# Reshaping a nanobody against a Nitrospirillum VHL beta domain protein

A single aspartate supplies the only acidic side chain on a patch of beta strands otherwise made of lysines, small residues and assorted polar and hydrophobic groups. This patch was the binding site on the target, a von Hippel-Lindau disease tumour suppressor beta domain-containing protein from Nitrospirillum.

Target sequence: MKYQVLRRSIMRKFAFFCALAFPLLSASYASAQQCDNQQEPSPQTRVKSGLSLQNTTNSQINVLWAGFDGVLTHYTTLQPKQTADFVTYVGHIWYLEAFTPSGAVCLGPIRPVQASACKMKISLQGGDFAYEQQGCQVE

Starting nanobody: QVQLVESGGGLVQPGGSLRLSCAASRSISGFLLTGWYRQAPGKERESVASHWLGDIINYADSVKGRFTISRDNAKNTVYLQMNSLKPEDTAVYYCTTAAGDEESQSWGQGTQVTVSS

The predicted pose of the binder on its target:
């Protein structure tokens, strides 16, 4: 499952030995975890946008907003198969969190990038979030 | 504040069609969001169709391919065309809008749709 790949971009100190190391995928990855409570703050922009989320999973999904202080605030919970629409702002930072039988999973940051909507269709594959999107930046 | 009035609900047999209308009290041209939600007895309200600025449209999986959201700006009216109706589509349907110059979504009072033989 390839969506785990999204999380490795946090600060990497690189030695100049990079030419050899090809971790053969097994990687290394940390196991899935719930979202960290402290994140990059949402900017105080005034350009309105939308967040349109479709939960195609059989799990509840918590929708979390990174506040102006960077603290994740629970906004709502999407029930299994629920679609919901929220007015937000371009550049505001959102996270999705689920607690599945295989553990907690987190997806984000999610940012609407246009003055219309960030549309996401969300699934779970192999115990991790998978998604399709339009109008979003997801890392 | 925008006032919204839904109409077009009723009783229809499975496989039938209905078109819901939502008349807005002001121009809806350029609104950030126009959309339809529904609430069945004992269930939470859910999004059925949403139409965002820039023609970004989202449908619930359960209605995709059967329902179509549209609008007529000259009449300040939003529509939901519902085809191939099923008993599980039975619900009160609510229109919603969000204008870019207002702080909150507006909601109508709802119209009942009943799909039953």
């Amino acid at each position: 499952m390839k969506y785990q790949v999204l999380r490795r971009s946090i600060m990497r100190k690189f030695a100049f030995f990079c030419a050899l190391a090809f971790p053969l995928l097994s990687a290394s990855y940390a196991s899935a975890q719930q979202c960290d409570n402290q994140q990059e703050p949402s900017p105080q922009t005034r350009v309105k946008s939308g967040l349109s989320l479709q939960n195609t999973t059989n799990s509840q999904i918590n929708v979390l907003w990174a506040g102006f202080d960077g603290v994740l605030t629970h906004y709502t919970t999407l029930q299994p198969k629920q679609t919901a629409d929220f007015v937000t702002y371009v550049g505001h930072i959102w996270y999705l969190e689920a607690f599945t039988p295989s553990g907690a999973v987190c997806l984000g940051p999610i940012r609407p990038v246009q003055a219309s909507a960030c549309k996401m269709k969300i699934s779970l594959q192999g115990g991790d979030f998978a998604y399709e999107q339009q109008g979003c930046q997801v890392e | 504040q925008v006032q919204l009035v839904e109409s077009g609900g009723g009783l229809v047999q499975p496989g039938g069609s209905l078109r819901l209308s939502c008349a807005a009290s002001r121009s809806i041209s350029g609104f950030l969001l126009t959309g339809w939600y529904r609430q069945a007895p004992g269930k939470e309200r859910e999004s059925v169709a949403s139409h965002w600025l820039g023609d970004i449209i989202n449908y619930a999986d359960s209605v995709k391919g059967r329902f179509t959201i549209s609008r007529d700006n000259a009449k300040n009216t939003v529509y939901l065309q519902m085809n191939s109706l099923k008993p599980e589509d039975t619900a009160v349907y609510y229109c919603t809008t969000a204008a870019g110059d207002e702080e909150s979504q507006s909601w109508g009072q709802g119209t009942q749709v009943t799909v039953s033989s």

All structures and outcomes here were computed from models of the interface, and none was measured. Numbering runs sequentially along each chain, without an antibody scheme. Every replacement was made in the nanobody and compared with the parent, the best design up to that round.

## Round 1: L32P, S50L and L53R

In the starting nanobody, CDR1 Leu32 rested against the target's Ser49, Val87 and Ser116. In CDR2, Ser50 hydrogen-bonded to the target's aspartate, Asp85, and Leu53 lay against Ser116. Replacing all three was predicted to be strongly deleterious. No reliable complex emerged, and the blame could not be divided among the replacements.

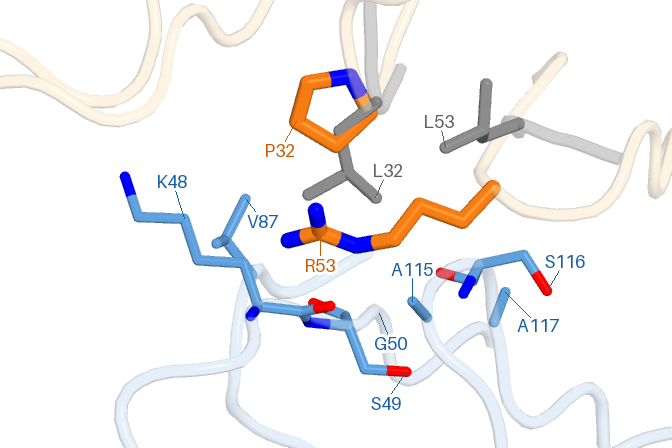
L32P and L53R overlaid on the parent's pose near target Ser49, Val87 and Ser116, with old side chains gray, new ones orange and target residues blue. Dashes in these pictures mark polar contacts in a single prediction; only those that persist from model to model count as bonds in the text.

## Round 2: G54L

Gly54 in CDR2 only grazed the target's Ser116. Leucine here was predicted to be very harmful, leaving no dependable pose. The loop may need a backbone conformation that glycine adopts easily, or may lack room for a side chain.

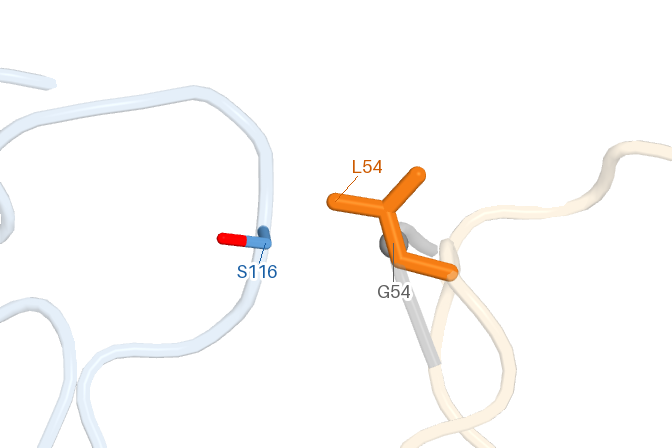
G54L beside target Ser116.

## Round 3: L33Y, L53T and E103D

Leu33 in CDR1 had no steady partner, Leu53 touched the target's Ser116, and CDR3 Glu103 brushed its Lys48. The combination was predicted to be beneficial and became the parent.

Tyr33 packed against Asp85 and hydrogen-bonded to it, while the bond from Ser50 disappeared. Thr53 kept the Ser116 contact, and Asp103 remained peripheral, near the target's Lys48 and Tyr89. A tyrosine hydroxyl suits a carboxylate, making Tyr33 a plausible source of the gain, although it was not introduced alone.

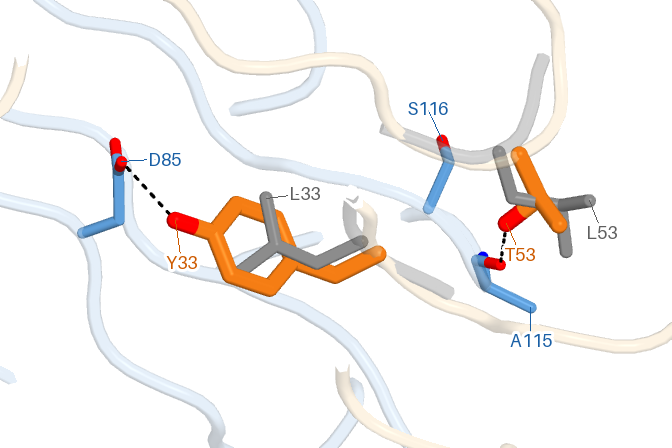
L33Y and L53T with target Asp85, Ala115 and Ser116.

## Round 4: I56N

Ile56 in CDR2 leaned on the target's Lys119. The prediction for asparagine was severely deleterious, with no convincing placement of the nanobody. Much of a lysine side chain is hydrocarbon, which isoleucine probably covered better than a polar amide could.

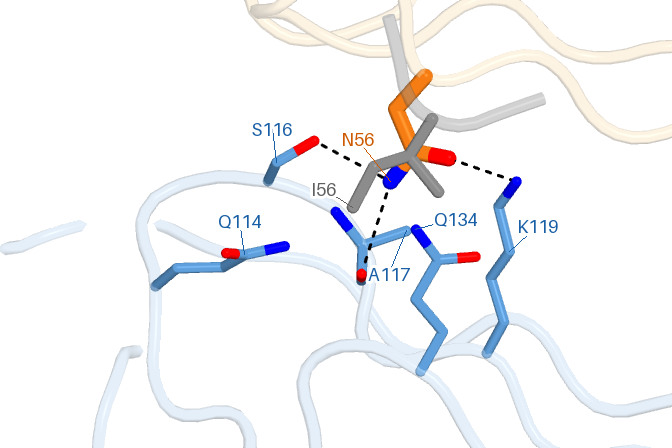
I56N near target Ala117, Lys119 and Gln134.

## Round 5: Y33V

Valine took the place of Tyr33, which both packed on and hydrogen-bonded to the target's Asp85. This was predicted to be highly harmful.

Val33 made no steady contact. Ser50 regained its Asp85 bond, but framework Ser47 lost its backbone bond and packing with target Thr83, and Trp52 lost touch with target Ser52. The short, nonpolar valine apparently could not engage the aspartate, and neighbouring contacts loosened too.

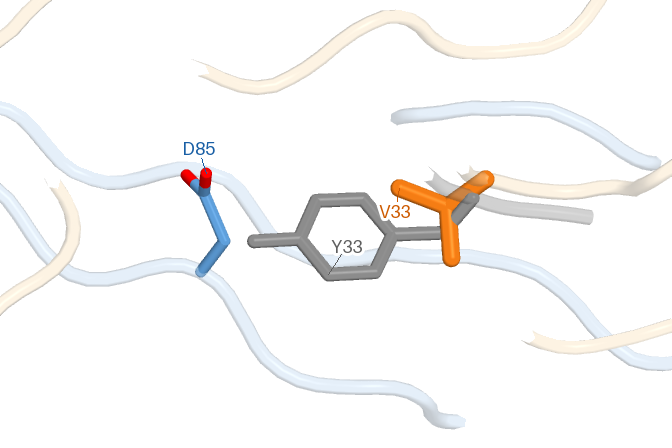
Y33V opposite target Asp85.

## Round 6: Y33R, S50Y and A99G

Tyr33 held the target's Asp85, Ser50 was just within reach of its Ser52 and Asp85, and CDR3 Ala99 skimmed its Lys48. Together, the replacements were predicted to be strongly deleterious. The complex became uncertain, perhaps through crowding around the aspartate, though no single cause was isolated.

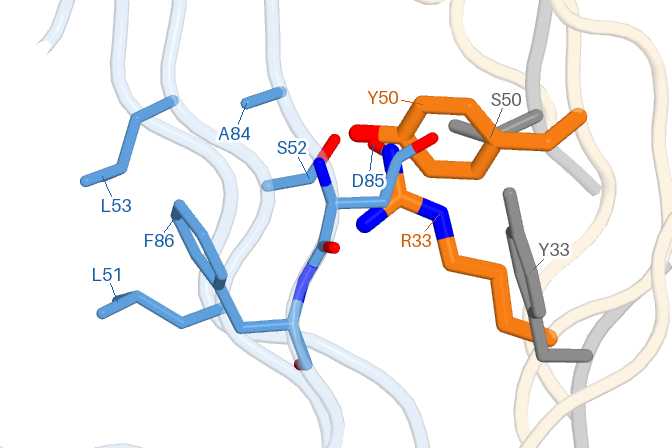
Y33R and S50Y overlaid on the parent's pose near target Ser52, Ala84 and Asp85.

## Round 7: W52F

Trp52 in CDR2 spanned the target's Gly50, Ser52, Asp85 and Ala117. Phenylalanine was predicted to be very harmful and yielded no trustworthy pose. Glycine and alanine leave a shallow surface on a sheet, and the broad indole probably covered it as a smaller ring could not.

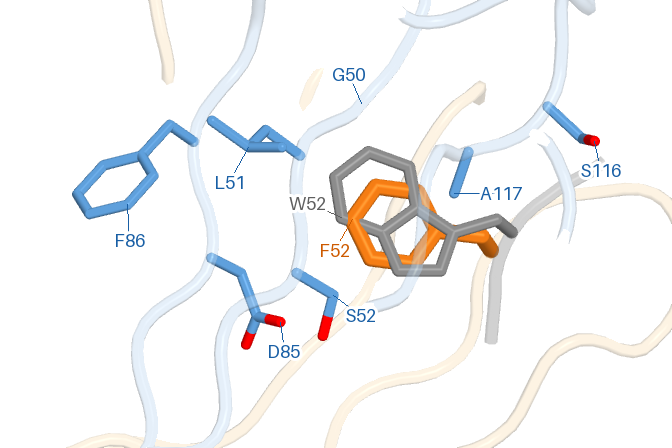
W52F over target Gly50, Ser52, Asp85 and Ala117.

## Round 8: N58D

Asn58 in CDR2 hydrogen-bonded to the target's Ser52 and packed against its Lys119. Aspartate, though almost the same shape, was predicted to be severely deleterious, and the binding mode was no longer well defined. The nearby lysine evidently did not compensate for losing the amide donor or for placing a charge in the interface.

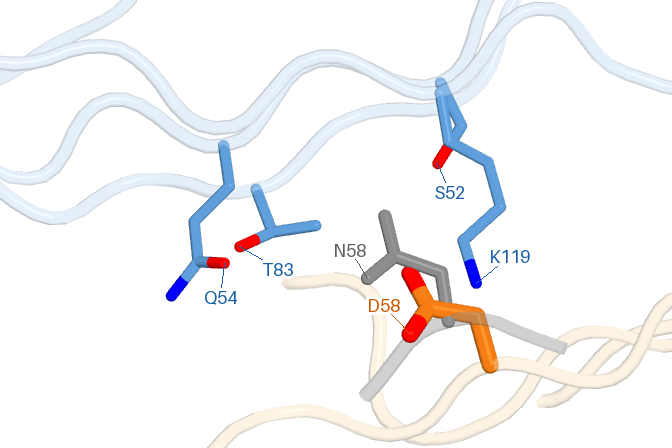
N58D with target Ser52, Gln54 and Lys119.

## Round 9: G100Y

Gly100 in CDR3 made only glancing contact with the target's Lys48. Tyrosine was predicted to be helpful, and this variant became the parent.

Tyr100 formed a backbone hydrogen bond to Lys48, packed against that residue, and hydrogen-bonded to the backbone of target Ala115. The Ser50 bond to Asp85 also returned. The ring seemed to fill unused space while its hydroxyl anchored the far end.

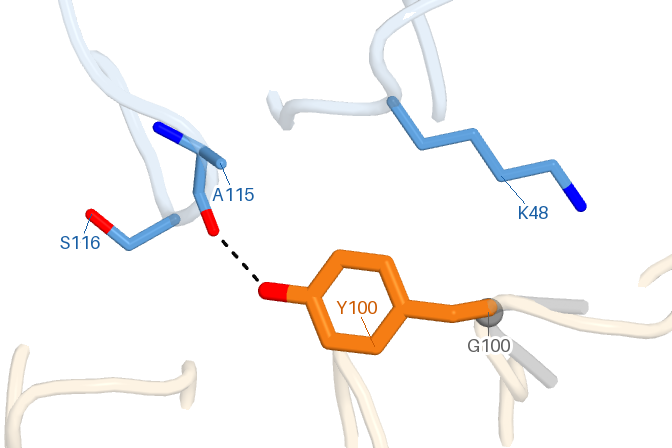
G100Y with target Lys48, Ala115 and Ser116.

## Round 10: S50Y, Y100L and E102K

Ser50 was bonded to the target's Asp85, Tyr100 bridged its Lys48 and Ala115, and the backbone of Glu102 also bonded to Lys48. This set was predicted to be highly deleterious and gave no credible complex. Bulk at position 50, loss of the ring at 100 or a positive charge near Lys48 could each have contributed.

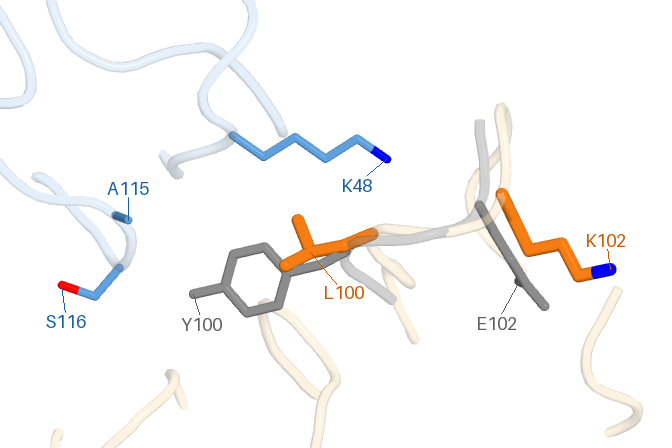
Y100L and E102K overlaid on the parent's pose near target Lys48, Ala115 and Ser116.

## Round 11: S50H

Here only Ser50, hydrogen-bonded to the target's Asp85, was replaced. Histidine was predicted to be very harmful, with no reliable pose. It can also donate a hydrogen bond, so its size was the likelier problem, consistent with the earlier variants carrying leucine or tyrosine here.

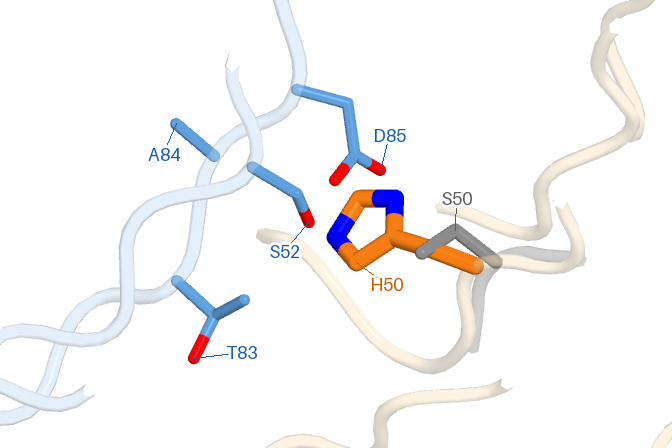
S50H overlaid on the parent's pose near target Ser52, Thr83 and Asp85.

## Round 12: I57L

Ile57 in CDR2 met the target through a backbone hydrogen bond to Lys119. The switch to leucine was predicted to be beneficial and was carried forward.

Leu57 kept that bond. Elsewhere, framework Arg45 gained a backbone bond to target Gln82, and Ser50 again lost its bond to Asp85. The new side chain added no contact, so the gain had no clear local explanation; a small shift in seating was one possibility.

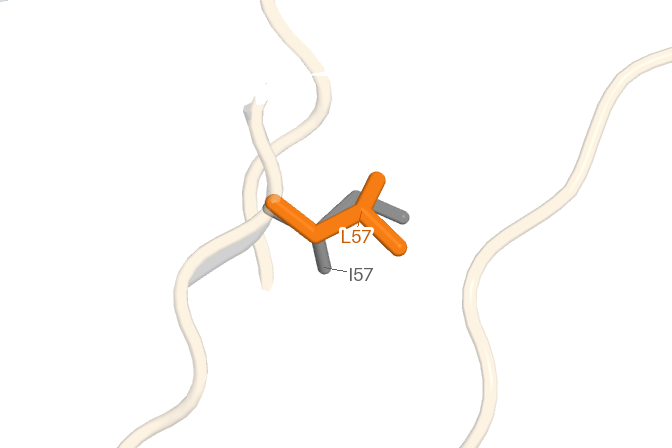
I57L, with no target residue close enough to be drawn.

## Round 13: Y33R, T53S and Y100F

Tyr33 engaged the target's Asp85, Thr53 touched its Ser116, and Tyr100 linked its Lys48 and Ala115. The three replacements were predicted to be harmful, though less drastically than the earlier setbacks.

Arg33 formed a salt bridge with Asp85, and Ser53 added a backbone bond to Ser116. Phe100 packed on Lys48 and Ala115 but lacked both of the tyrosine's hydrogen bonds, and Ile56 slipped off target Ala117. The new polar contacts apparently did not offset the losses, although individual effects could not be separated.

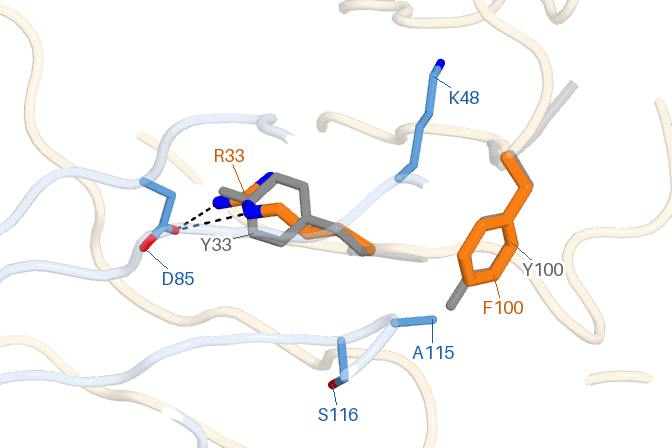
Y33R and Y100F with target Lys48, Asp85 and Ala115.

## Round 14: L32G

Leu32 still lay across the target's Ser49, Val87 and Ser116. Removing its side chain was predicted to be strongly deleterious.

Gly32 had no steady contact. Tyr100 lost its Lys48 packing and Ala115 bond, and Ile56 lost contact with target Gln134. The leucine probably both filled a hydrophobic spot and steadied the neighbouring loops.

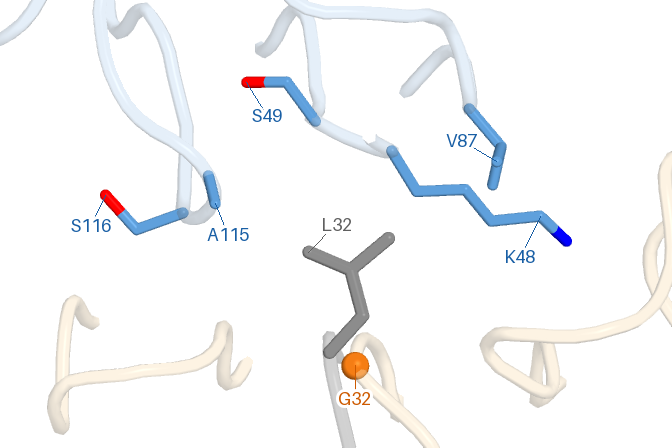
L32G near target Ser49, Val87 and Ser116.

## Round 15: W52L, N58S and Y100M

Trp52 covered the target surface around Gly50, Asn58 contacted target Ser52 and Lys119, and Tyr100 joined target Lys48 and Ala115. Changing them together was predicted to be severely harmful, and the nanobody found no convincing position. That fitted the sensitivity of positions 52 and 58 without singling out either.

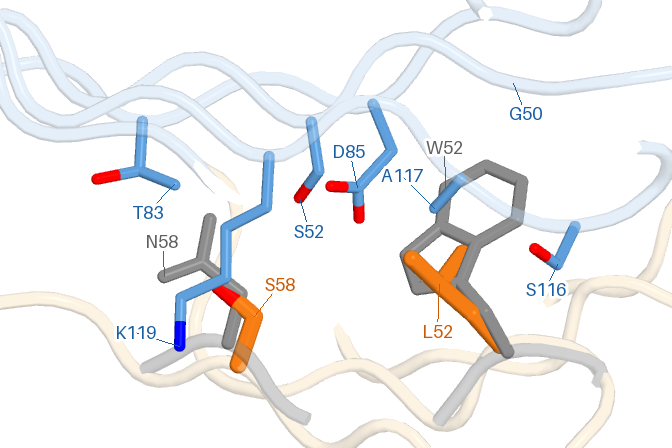
W52L and N58S overlaid on the parent's pose near target Gly50, Ser52 and Lys119.

## Round 16: S50H

Histidine was tried again, now in a parent whose Ser50 only brushed the target's Ser52 and Asp85. Once more it was predicted to be highly deleterious, with no dependable complex. Since there was no steady hydrogen bond to lose, this strengthened the inference that space was limiting.

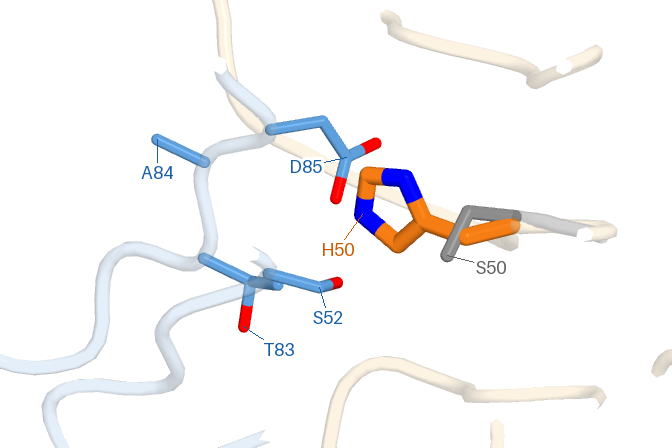
S50H overlaid on the parent's pose beside target Ser52, Ala84 and Asp85.

## Round 17: W52F, T53L and A99G

Trp52 lay over the target's Gly50, Ser52, Asp85 and Ala117, Thr53 touched its Ser116, and Ala99 now made a backbone bond to its Lys48. The trio was predicted to be very harmful and left the pose unresolved. W52F had done as much alone, so it may have been sufficient here.

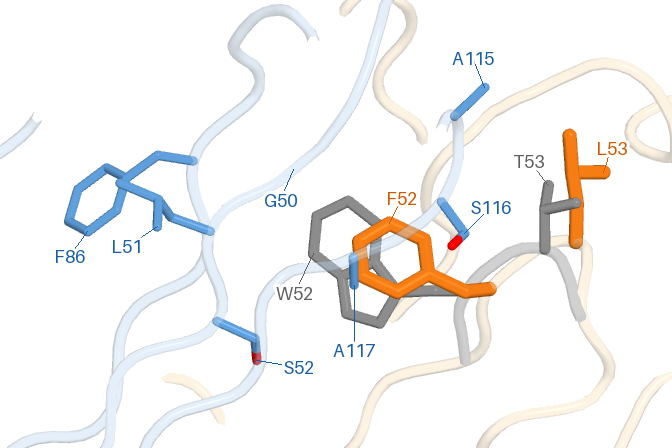
W52F and T53L overlaid on the parent's pose near target Gly50, Ser52, Ser116 and Ala117.

## The best design

The round 12 variant, carrying L33Y, L53T, I57L, G100Y and E103D, was the best overall. It was predicted to be far better than the start, and its interface was modelled with confidence.

Final nanobody: QVQLVESGGGLVQPGGSLRLSCAASRSISGFLYTGWYRQAPGKERESVASHWTGDILNYADSVKGRFTISRDNAKNTVYLQMNSLKPEDTAVYYCTTAAYDEDSQSWGQGTQVTVSS

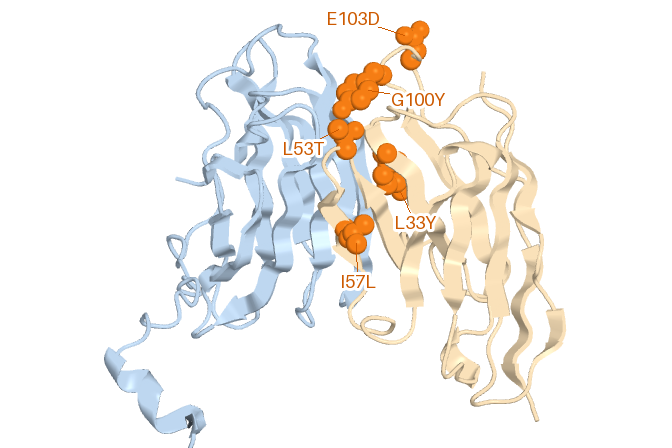
The final complex, with the target pale blue, the nanobody pale orange and the changed side chains as orange spheres.

## What this target wants

The predictions favored a binder that surrounded the target's Asp85 with uncharged hydrogen-bonding groups, here Tyr33 and framework Tyr37 and Ser47. Beside them, they favored tryptophan at 52 over target Gly50 and Ala117, and leucine at 32 against target Val87.

Around the target's Lys119, the preferred arrangement was hydrophobic Ile56, Leu57 bonding through its backbone, and the neutral amide of Asn58 reaching target Ser52. At the target's Lys48, it was backbone bonds from CDR3 positions 99, 100 and 102, with a tyrosine at 100 extending to Ala115.

The predictions argued against bulk at binder positions 50 and 54, smaller side chains at 32, 33 and 52, a polar amide at 56 and a carboxylate at 58. Variants that offered charge pairing to Asp85 or Lys119 never improved on their parents, so the models pointed toward close fit and neutral hydrogen bonds.